# Changing a nanobody against a Clostridium HTH protein

The target, an HTH cro/C1-type domain-containing protein from Clostridium: MLSAEKMKHLRLLHGISQVELGKEMGISKNLISMVENRKQNYTQEWHDKYINAIYKVAAEKKKEILKSNDIQEIEEKAEETKKNLEKETKK

The starting binder, a nanobody: DVQLVESGGGVVQPGGSLRLSCVASGYPVIFLETGWYRQAPGKEREKVAHIDLFGFISYADSAKGRFTISRDESKNTVYLQMNSLRPEDTAAYYCRAYEDLTDTDYWGQGTLVTVSS

Computed backbone of the complex, before any changes:
Amino acid sequence: MLSAEKMKHLRLLHGISQVELGKEMGISKNLISMVENRKQNYTQEWHDKYINAIYKVAAEKKKEILKSNDIQEIEEKAEETKKNLEKETKK
Amino acid sequence: DVQLVESGGGVVQPGGSLRLSCVASGYPVIFLETGWYRQAPGKEREKVAHIDLFGFISYADSAKGRFTISRDESKNTVYLQMNSLRPEDTAAYYCRAYEDLTDTDYWGQGTLVTVSS
Repeated sequence: MLSAEKMKHLRLLHGISQVELGKEMGISKNLISMVENRKQNYTQEWHDKYINAIYKVAAEKKKEILKSNDIQEIEEKAEETKKNLEKETKK
Repeated sequence: DVQLVESGGGVVQPGGSLRLSCVASGYPVIFLETGWYRQAPGKEREKVAHIDLFGFISYADSAKGRFTISRDESKNTVYLQMNSLRPEDTAAYYCRAYEDLTDTDYWGQGTLVTVSS
């Protein structure tokens, strides 16, 4: 079981806000803050849920980044093709 | 939107056992504060067993040592194992779930437990 300080550092390492994590866990950011600041005790079960929620949110963020890069790359290629123009190929 | 459906109630002799089930839908039960309440005819509804948001379990004095609350994440279900049943345990038993983020209580329809010789 990670300490409250180490759990907080793990969340921050993944760039996840307390609001984002709270949305995944169904709890307010205030309750997450209380745990991270050692103002609320928790069980091993809850600790494991916190860790799993971190990795789930991190995976979703990575998915969104990859989708955006793919779309942006497609748009850039389409713009380059248009600028090269001599070809009548169009989108 | 969470929906709760209880089952497992029935008629049992004193000293018998029953296991109540509460199947949740719409949200993972492990992220909810969950509990069992009961109401006998002419009495106020009372807490029997409870798992808080941080995983800590508590029981009413009348249930300690005889009843066990648990959860099964894979079935999204909360259980109440009731052993050494007494006539005084006769009541309608209700599942409760609480979602902190929305400050919302959810209740099942209840399941009847009768302990009679």

The site combines a target loop (Gly26 to Ser28), another loop (Gln40 to Thr43) and helical residues including Met25, Leu31, Val35, Glu45, Trp46 and Lys49. The binder approaches with its three recognition loops, CDR1, CDR2 and CDR3. Numbering is sequential along each chain and follows no antibody scheme.

All structures and binding effects here are inferred by computation, not observed. Each mutant is compared with the parent sequence, the best design up to that point.

## 1. V29I + L53F

Binder Val29 has no steady target contact, while the Leu53 backbone hydrogen-bonds to target Trp46. Is it true that V29I + L53F would leave binding unaffected?

No, predicted binding drops, and the parent sequence stays. Phe53 adds contact with target Ile27 and Leu31, and binder Asp100 gains a hydrogen bond to target Ser28, but binder Tyr27 loses its bond to target Gly26. The larger ring may shift how the loops sit.

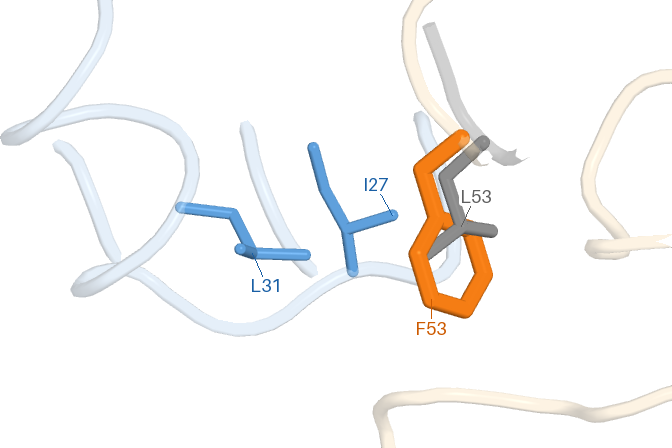
L53F beside target Ile27 and Leu31, with the old side chain gray, the new one orange and target residues blue. The close-ups each come from a single predicted structure, whose polar contacts are dashed; some don't hold up in repeat predictions, and the text doesn't count them.

## 2. F31M + D100E

Binder Phe31 rests against target Met25 and Lys49. Binder Asp100 touches target Ile27 and Leu31 and hydrogen-bonds to the Ser28 backbone. How would binding shift with F31M + D100E?

It is predicted to strengthen, and both changes carry forward. Met31 keeps only target Met25, while Glu100 keeps Leu31 and bonds to both backbone and side chain of Ser28. Glutamate's longer reach may help offset the loss of hydrogen bonds to target Gly26, though either change could be responsible.

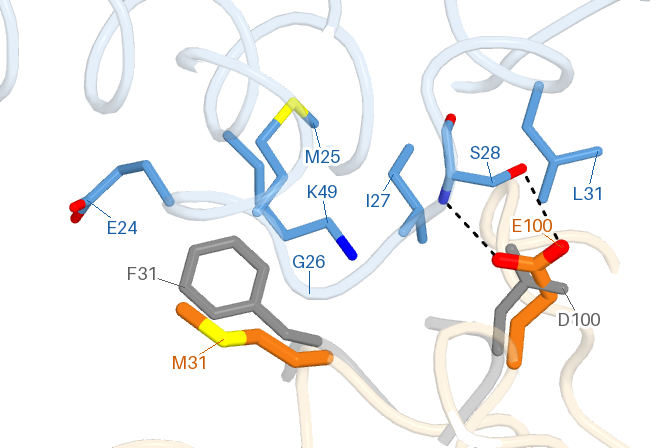
F31M + D100E near target Met25, Ser28, Leu31 and Lys49.

## 3. L53F + F56R

Binder Leu53 now touches target Ile27 as well as Trp46, and binder Phe56 lies along target Asn41, Tyr42 and Thr43. Does L53F + F56R strengthen or weaken the complex?

It greatly weakens the modelled complex, and the mutant is discarded. No reliable binding arrangement emerges. Charged arginine may substitute poorly for a flat ring lying against this loop.

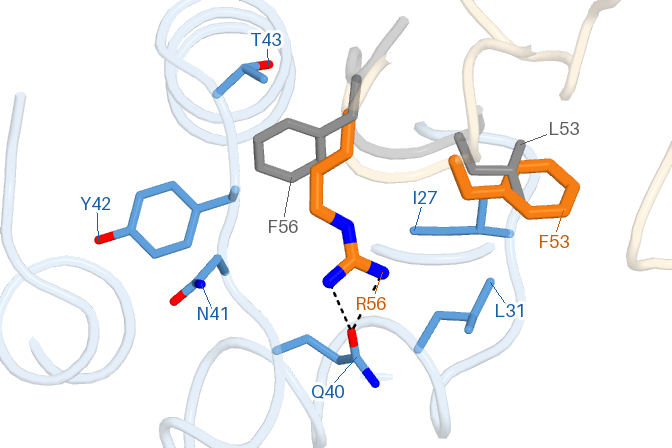
L53F + F56R near target Ile27, Leu31 and Gln40 to Thr43.

## 4. F54L + L101F

Binder Phe54 nestles among target Leu31, Val35, Gln40 and Trp46, its backbone bonded to Thr43. Binder Leu101 touches target Gly26 and Ile27. If F54L + L101F were the only difference from the parent sequence, would binding remain the same?

No, computed binding decreases sharply, and neither change is kept. The mutant cannot be placed with confidence. Leucine may underfill the space the ring occupies.

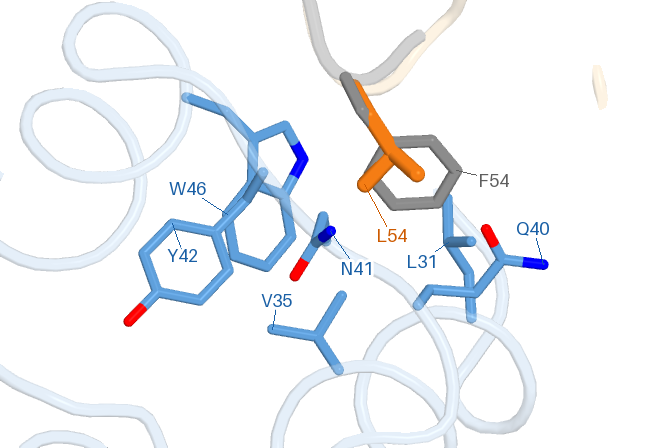
F54L among target Leu31, Val35, Gln40, Tyr42 and Trp46.

## 5. Y27F + L101F

Binder Tyr27 grazes target Gly26, and binder Leu101 meets target Gly26 and Ile27. Would you expect Y27F + L101F to help the binder engage?

No, it is expected to hinder engagement, so the parent sequence stands. Phe27 settles against target Gly26, while Phe101 reaches target Gly22 and Lys23 and regains a backbone bond to Gly26. These added contacts do not explain the decline.

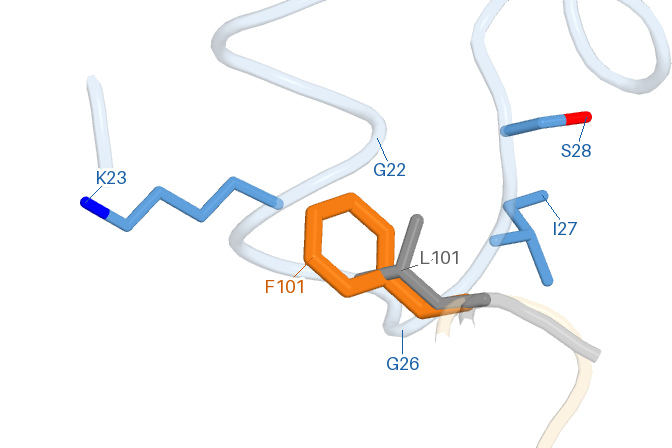
L101F beside target Gly22, Lys23, Gly26 and Ile27.

## 6. M31F + F56R

Binder Met31 touches target Met25, and binder Phe56 covers target Asn41 to Thr43. True or false: relative to the parent sequence, M31F + F56R would favor binding?

False; the prediction strongly disfavors it, and the mutant is dropped. Its position on the target is uncertain. Since the starting binder docks with Phe31, suspicion falls more on Arg56.

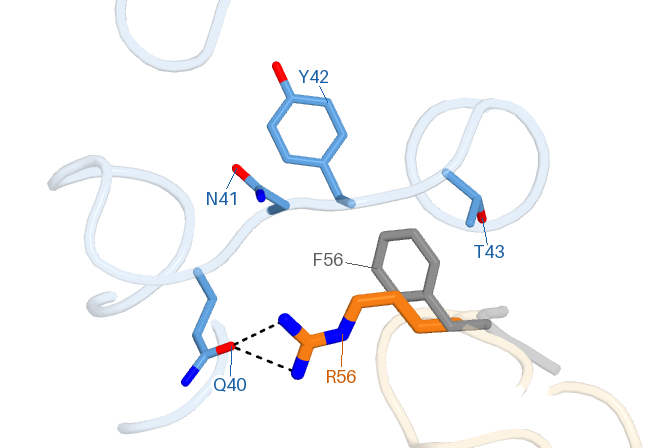
F56R beside target Gln40 to Thr43.

## 7. M31F + L53Y

Binder Met31 meets target Met25, while binder Leu53 meets target Ile27 and Trp46. Is it true that M31F + L53Y would leave binding unaffected?

No, predicted binding falls steeply, and the parent sequence remains. There is no dependable structure to inspect, but two rigid rings may crowd this part of the interface.

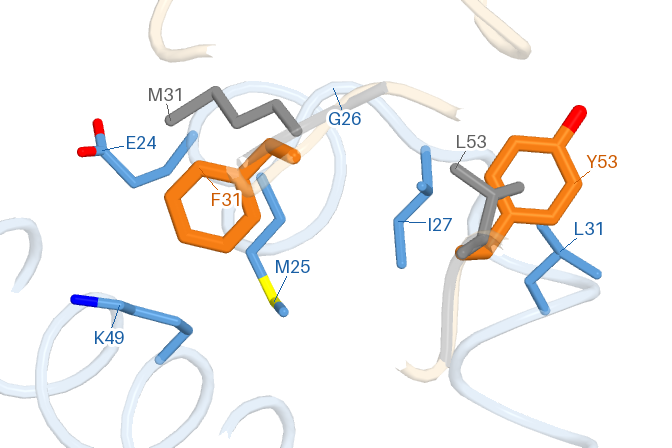
M31F + L53Y near target Met25, Ile27, Leu31 and Lys49.

## 8. L53D + F54L

Binder Leu53 and Phe54 together cover target Ile27, Leu31, Val35, Gln40 and Trp46. How would binding shift if the binder took on L53D + F54L?

It is predicted to weaken greatly, so both changes are discarded. No convincing complex forms in the model. Burying aspartate against a largely hydrophobic patch is probably costly, as is losing the neighboring ring.

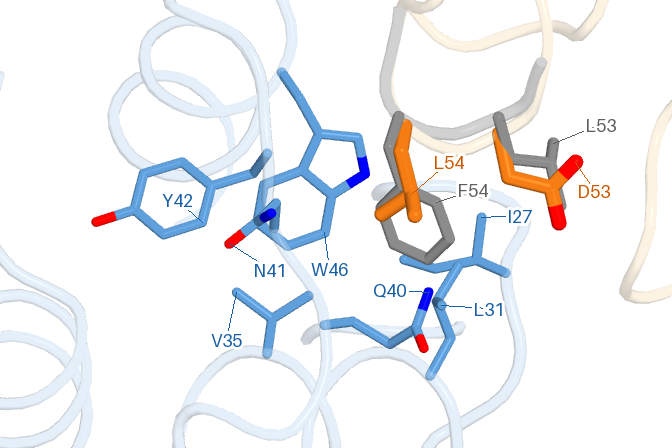
L53D + F54L among target Ile27, Leu31, Val35 and Trp46.

## 9. I30V + G55P

Binder Ile30 leans on target Lys49 and bonds to it through its backbone. Binder Gly55 just brushes target Thr43 and Glu45. Does I30V + G55P strengthen or weaken the complex?

It does neither appreciably in the model, and the parent sequence stays. Val30 preserves the contacts with target Lys49, and Pro55 sits against target Thr43 and Glu45. Binder Phe54 gains target Tyr42, but binder Leu53 loses target Ile27 and Trp46, so gains and losses may cancel.

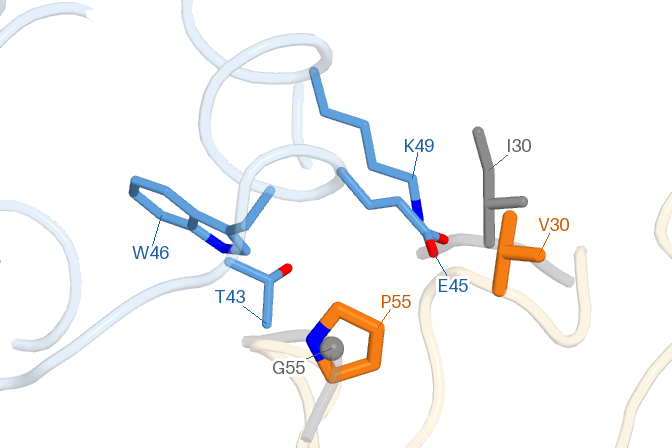
I30V + G55P near target Thr43, Glu45, Trp46 and Lys49.

## 10. I30M + G55D

Binder Ile30 still holds target Lys49, and binder Gly55 skims target Thr43 and Glu45. If I30M + G55D were the only difference, would binding remain the same?

No, computed binding increases, and this mutant becomes the parent sequence. Met30 retains only the backbone bond. Asp55 contacts target Glu45 and Trp46 and forms a salt bridge with Lys49, which plausibly outweighs repulsion from Glu45.

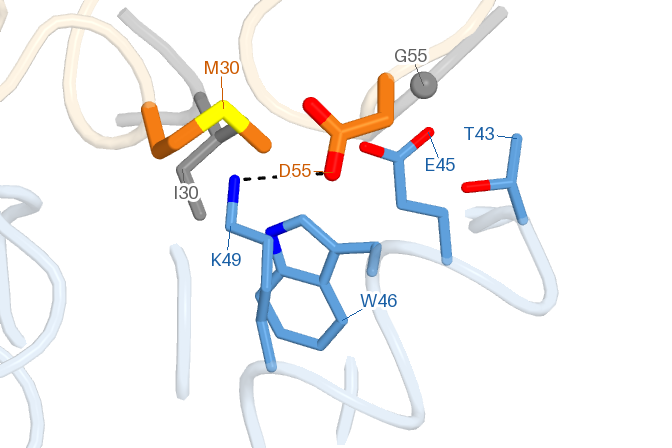
I30M + G55D near target Thr43, Glu45, Trp46 and Lys49.

## 11. L53F + L101F

The binder's Leu53 backbone bonds to target Trp46, and its Leu101 spans target Gly26 to Ser28. Would you expect L53F + L101F to help engagement?

No, it is predicted to hinder engagement severely, and is not kept. The binder's placement is unresolved. Both changes appear in earlier mutants that fare worse, suggesting that these positions suit leucine better than a ring.

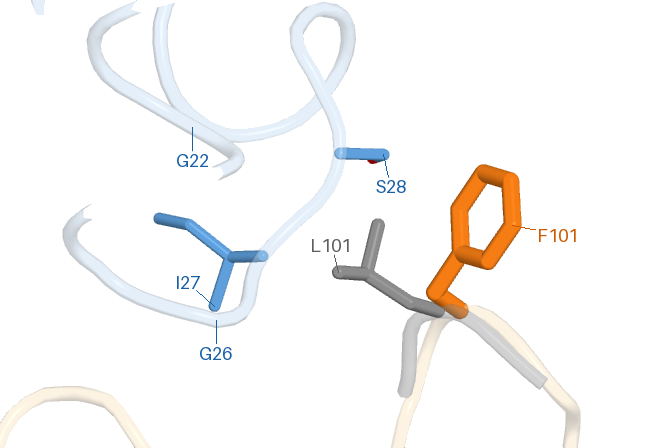
L101F, laid onto the parent sequence's pose, near target Gly22 and Gly26 to Ser28.

## 12. L53F + E100D

Binder Leu53 bonds to target Trp46, while binder Glu100 bonds to target Ser28 and touches Leu31. True or false: L53F + E100D would favor binding?

False; modelled binding is much weaker, and the parent sequence stands. Asp100 keeps the hydrogen bonds but loses target Leu31, which Phe53 now touches. Binder Leu101 also loses target Ser28. The hydrogen bonds alone therefore seem insufficient to preserve the fit.

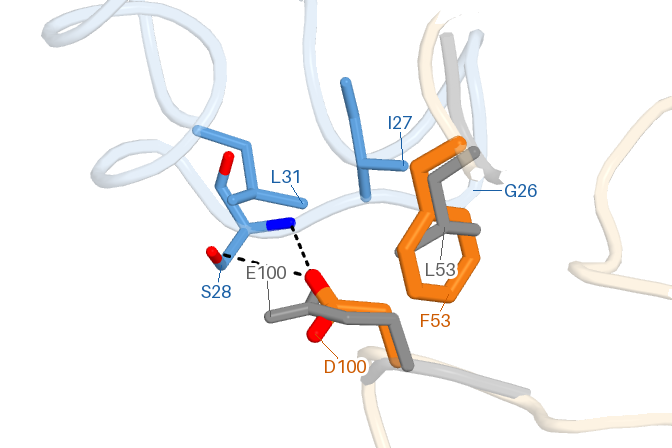
L53F + E100D beside target Gly26 to Ser28 and Leu31.

## 13. M30I + L53F

The backbones of binder Met30 and Leu53 bond to target Lys49 and Trp46, respectively. Is it true that M30I + L53F would leave binding unaffected?

No, predicted binding drops sharply, and the mutant is set aside. Ile30 adds packing against target Lys49, and Phe53 against Leu31. However, binder Phe54 loses target Tyr42 and its bond to the Thr43 backbone, so the new ring may dislodge its neighbor.

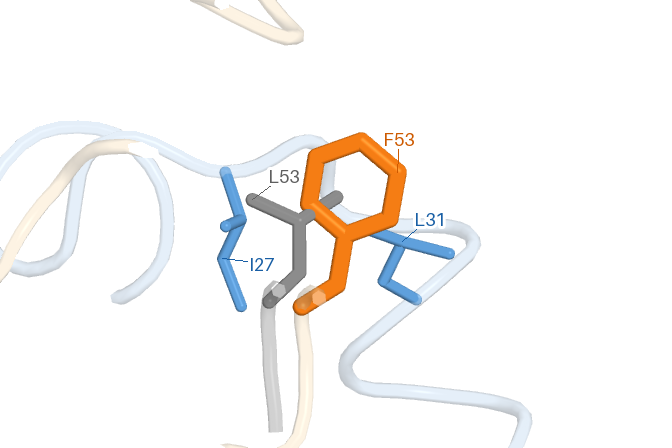
L53F beside target Ile27 and Leu31.

## 14. L53P + L101E

Binder Leu53 offers its backbone to target Trp46, and binder Leu101 lies across target Gly26 to Ser28. How would binding shift with L53P + L101E?

It is expected to weaken greatly, so neither change survives. With no trustworthy structure, the reasons are tentative: proline may distort CDR2, and glutamate puts a charge beside hydrophobic target Ile27.

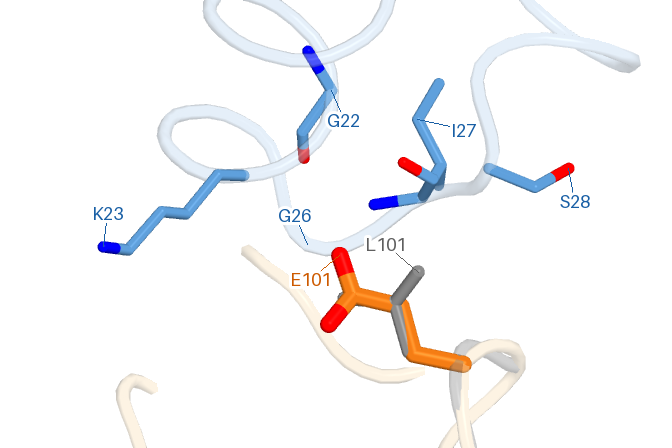
L101E, laid onto the parent sequence's pose, near target Lys23 and Gly26 to Ser28.

## 15. Y27D + F54W

Binder Tyr27 hardly reaches target Gly26, whereas binder Phe54 sits among target Leu31, Val35, Gln40, Tyr42 and Trp46. Does Y27D + F54W strengthen or weaken the complex?

It severely weakens the predicted complex, and the parent sequence remains. The mutant finds no clear docking position. Tryptophan may be too large for this pocket, although Asp27 could also contribute.

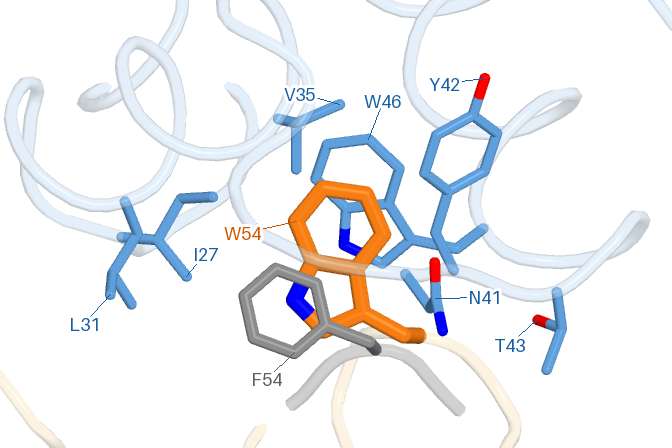
F54W, laid onto the parent sequence's pose, among target Leu31, Val35, Tyr42 and Trp46.

## 16. D55Y + E99Q

Binder Asp55 pairs with target Lys49 and touches Trp46 and like-charged Glu45. Binder Glu99 has no lasting target contact. If D55Y + E99Q were the only difference, would binding remain the same?

No, computed binding increases greatly, and both changes join the parent sequence. Tyr55 spreads across target Thr43, Glu45, Trp46 and Lys49. Binder Glu73 now forms a salt bridge with target Lys49, while binder Met30 and Arg71 lose their interactions. Broader packing and less charge repulsion probably help, though Gln99, still without steady contact, may act indirectly.

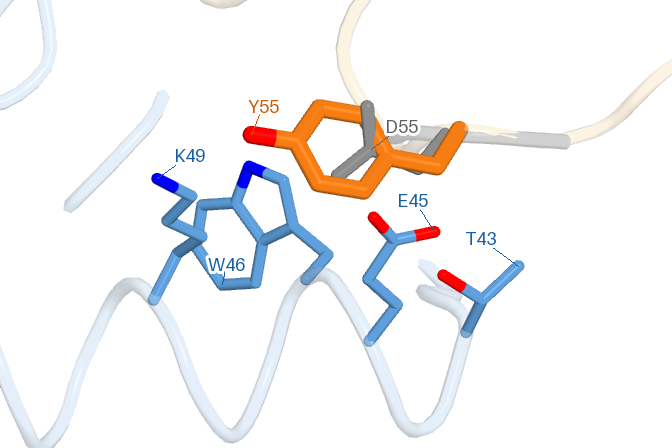
D55Y against target Thr43, Glu45, Trp46 and Lys49.

## 17. F54D + Y55S

Binder Phe54 fills the pocket around target Val35, and binder Tyr55 covers target Thr43, Glu45, Trp46 and Lys49. Would you expect F54D + Y55S to help engagement?

No, it is predicted to hinder engagement badly, and is discarded. No credible arrangement results. Small polar side chains presumably cannot replace the packing of two rings.

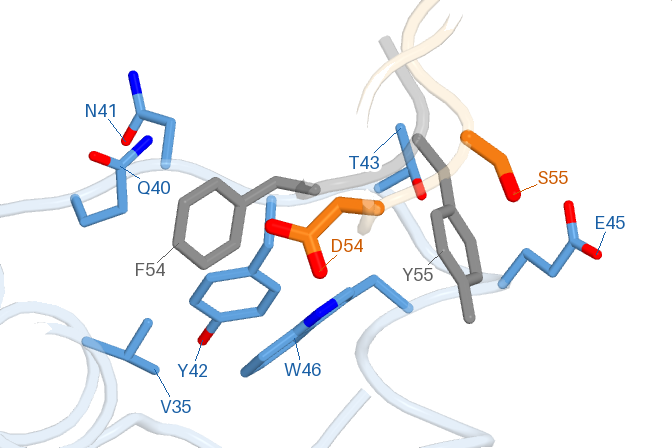
F54D + Y55S, laid onto the parent sequence's pose, near target Val35, Tyr42, Thr43, Glu45 and Trp46.

## 18. M31Y + Y55V

Binder Met31 touches target Met25 and Gly26, and binder Tyr55 reaches from target Thr43 to Lys49. True or false: M31Y + Y55V would favor binding?

False; predicted binding is far weaker, and the parent sequence stays. Tyr31 loses target Gly26 and Val55 loses target Lys49, although binder Arg71 regains its salt bridge with target Glu45. Valine may be too short to cover this helix, and tyrosine may fit less readily than flexible methionine.

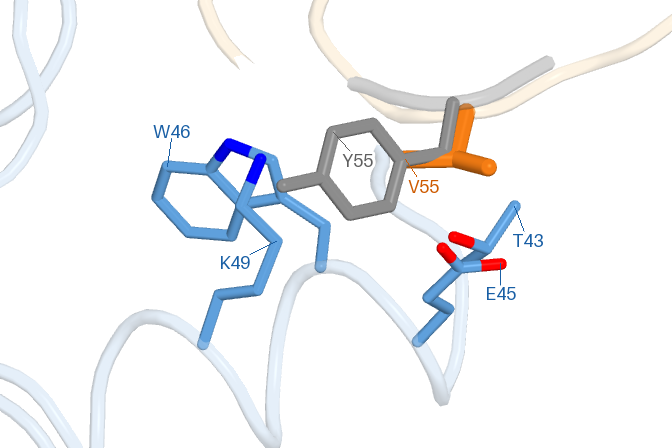
Y55V beside target Thr43, Glu45, Trp46 and Lys49.

## What this target wants from a binder

Mutant 16 is the best overall, with far better predicted binding than the start, from which it differs by I30M + F31M + G55Y + E99Q + D100E.

Its sequence: DVQLVESGGGVVQPGGSLRLSCVASGYPVMMLETGWYRQAPGKEREKVAHIDLFYFISYADSAKGRFTISRDESKNTVYLQMNSLRPEDTAAYYCRAYQELTDTDYWGQGTLVTVSS

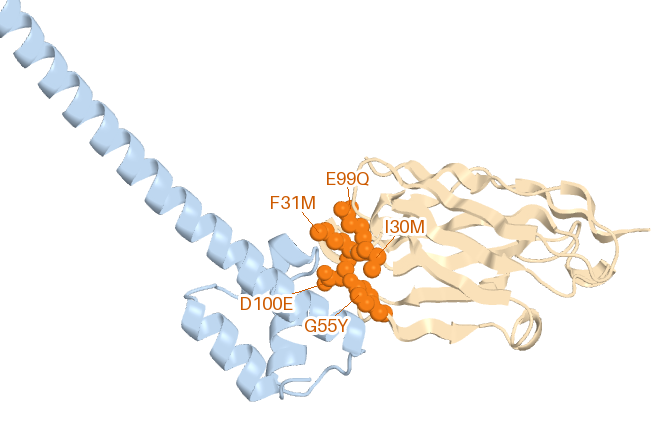
The final complex, with the target pale blue, the binder pale orange and side chains that differ from the start as orange spheres.

The predictions favor an aromatic core in the binder's CDR2: Phe54 in the pocket lined by target Leu31, Val35, Tyr42 and Trp46, Tyr55 across target Glu45 and Lys49, and Phe56 along target Asn41 to Thr43. Backbone hydrogen bonds from binder Leu53 and Phe54 to target Trp46 and Thr43 anchor this loop.

Around that core, they favor flexible Met31 against target Met25, Glu100 bonding to target Ser28, aliphatic Leu101 over target Gly26 to Ser28, and framework Glu73 paired with target Lys49.

Because the changes come in pairs, preferences at single positions remain inferences. The predictions argue against a ring, an acid or proline at binder position 53, any tested replacement of Phe54, serine or valine in place of Tyr55, arginine at 56, and phenylalanine or glutamate at 101.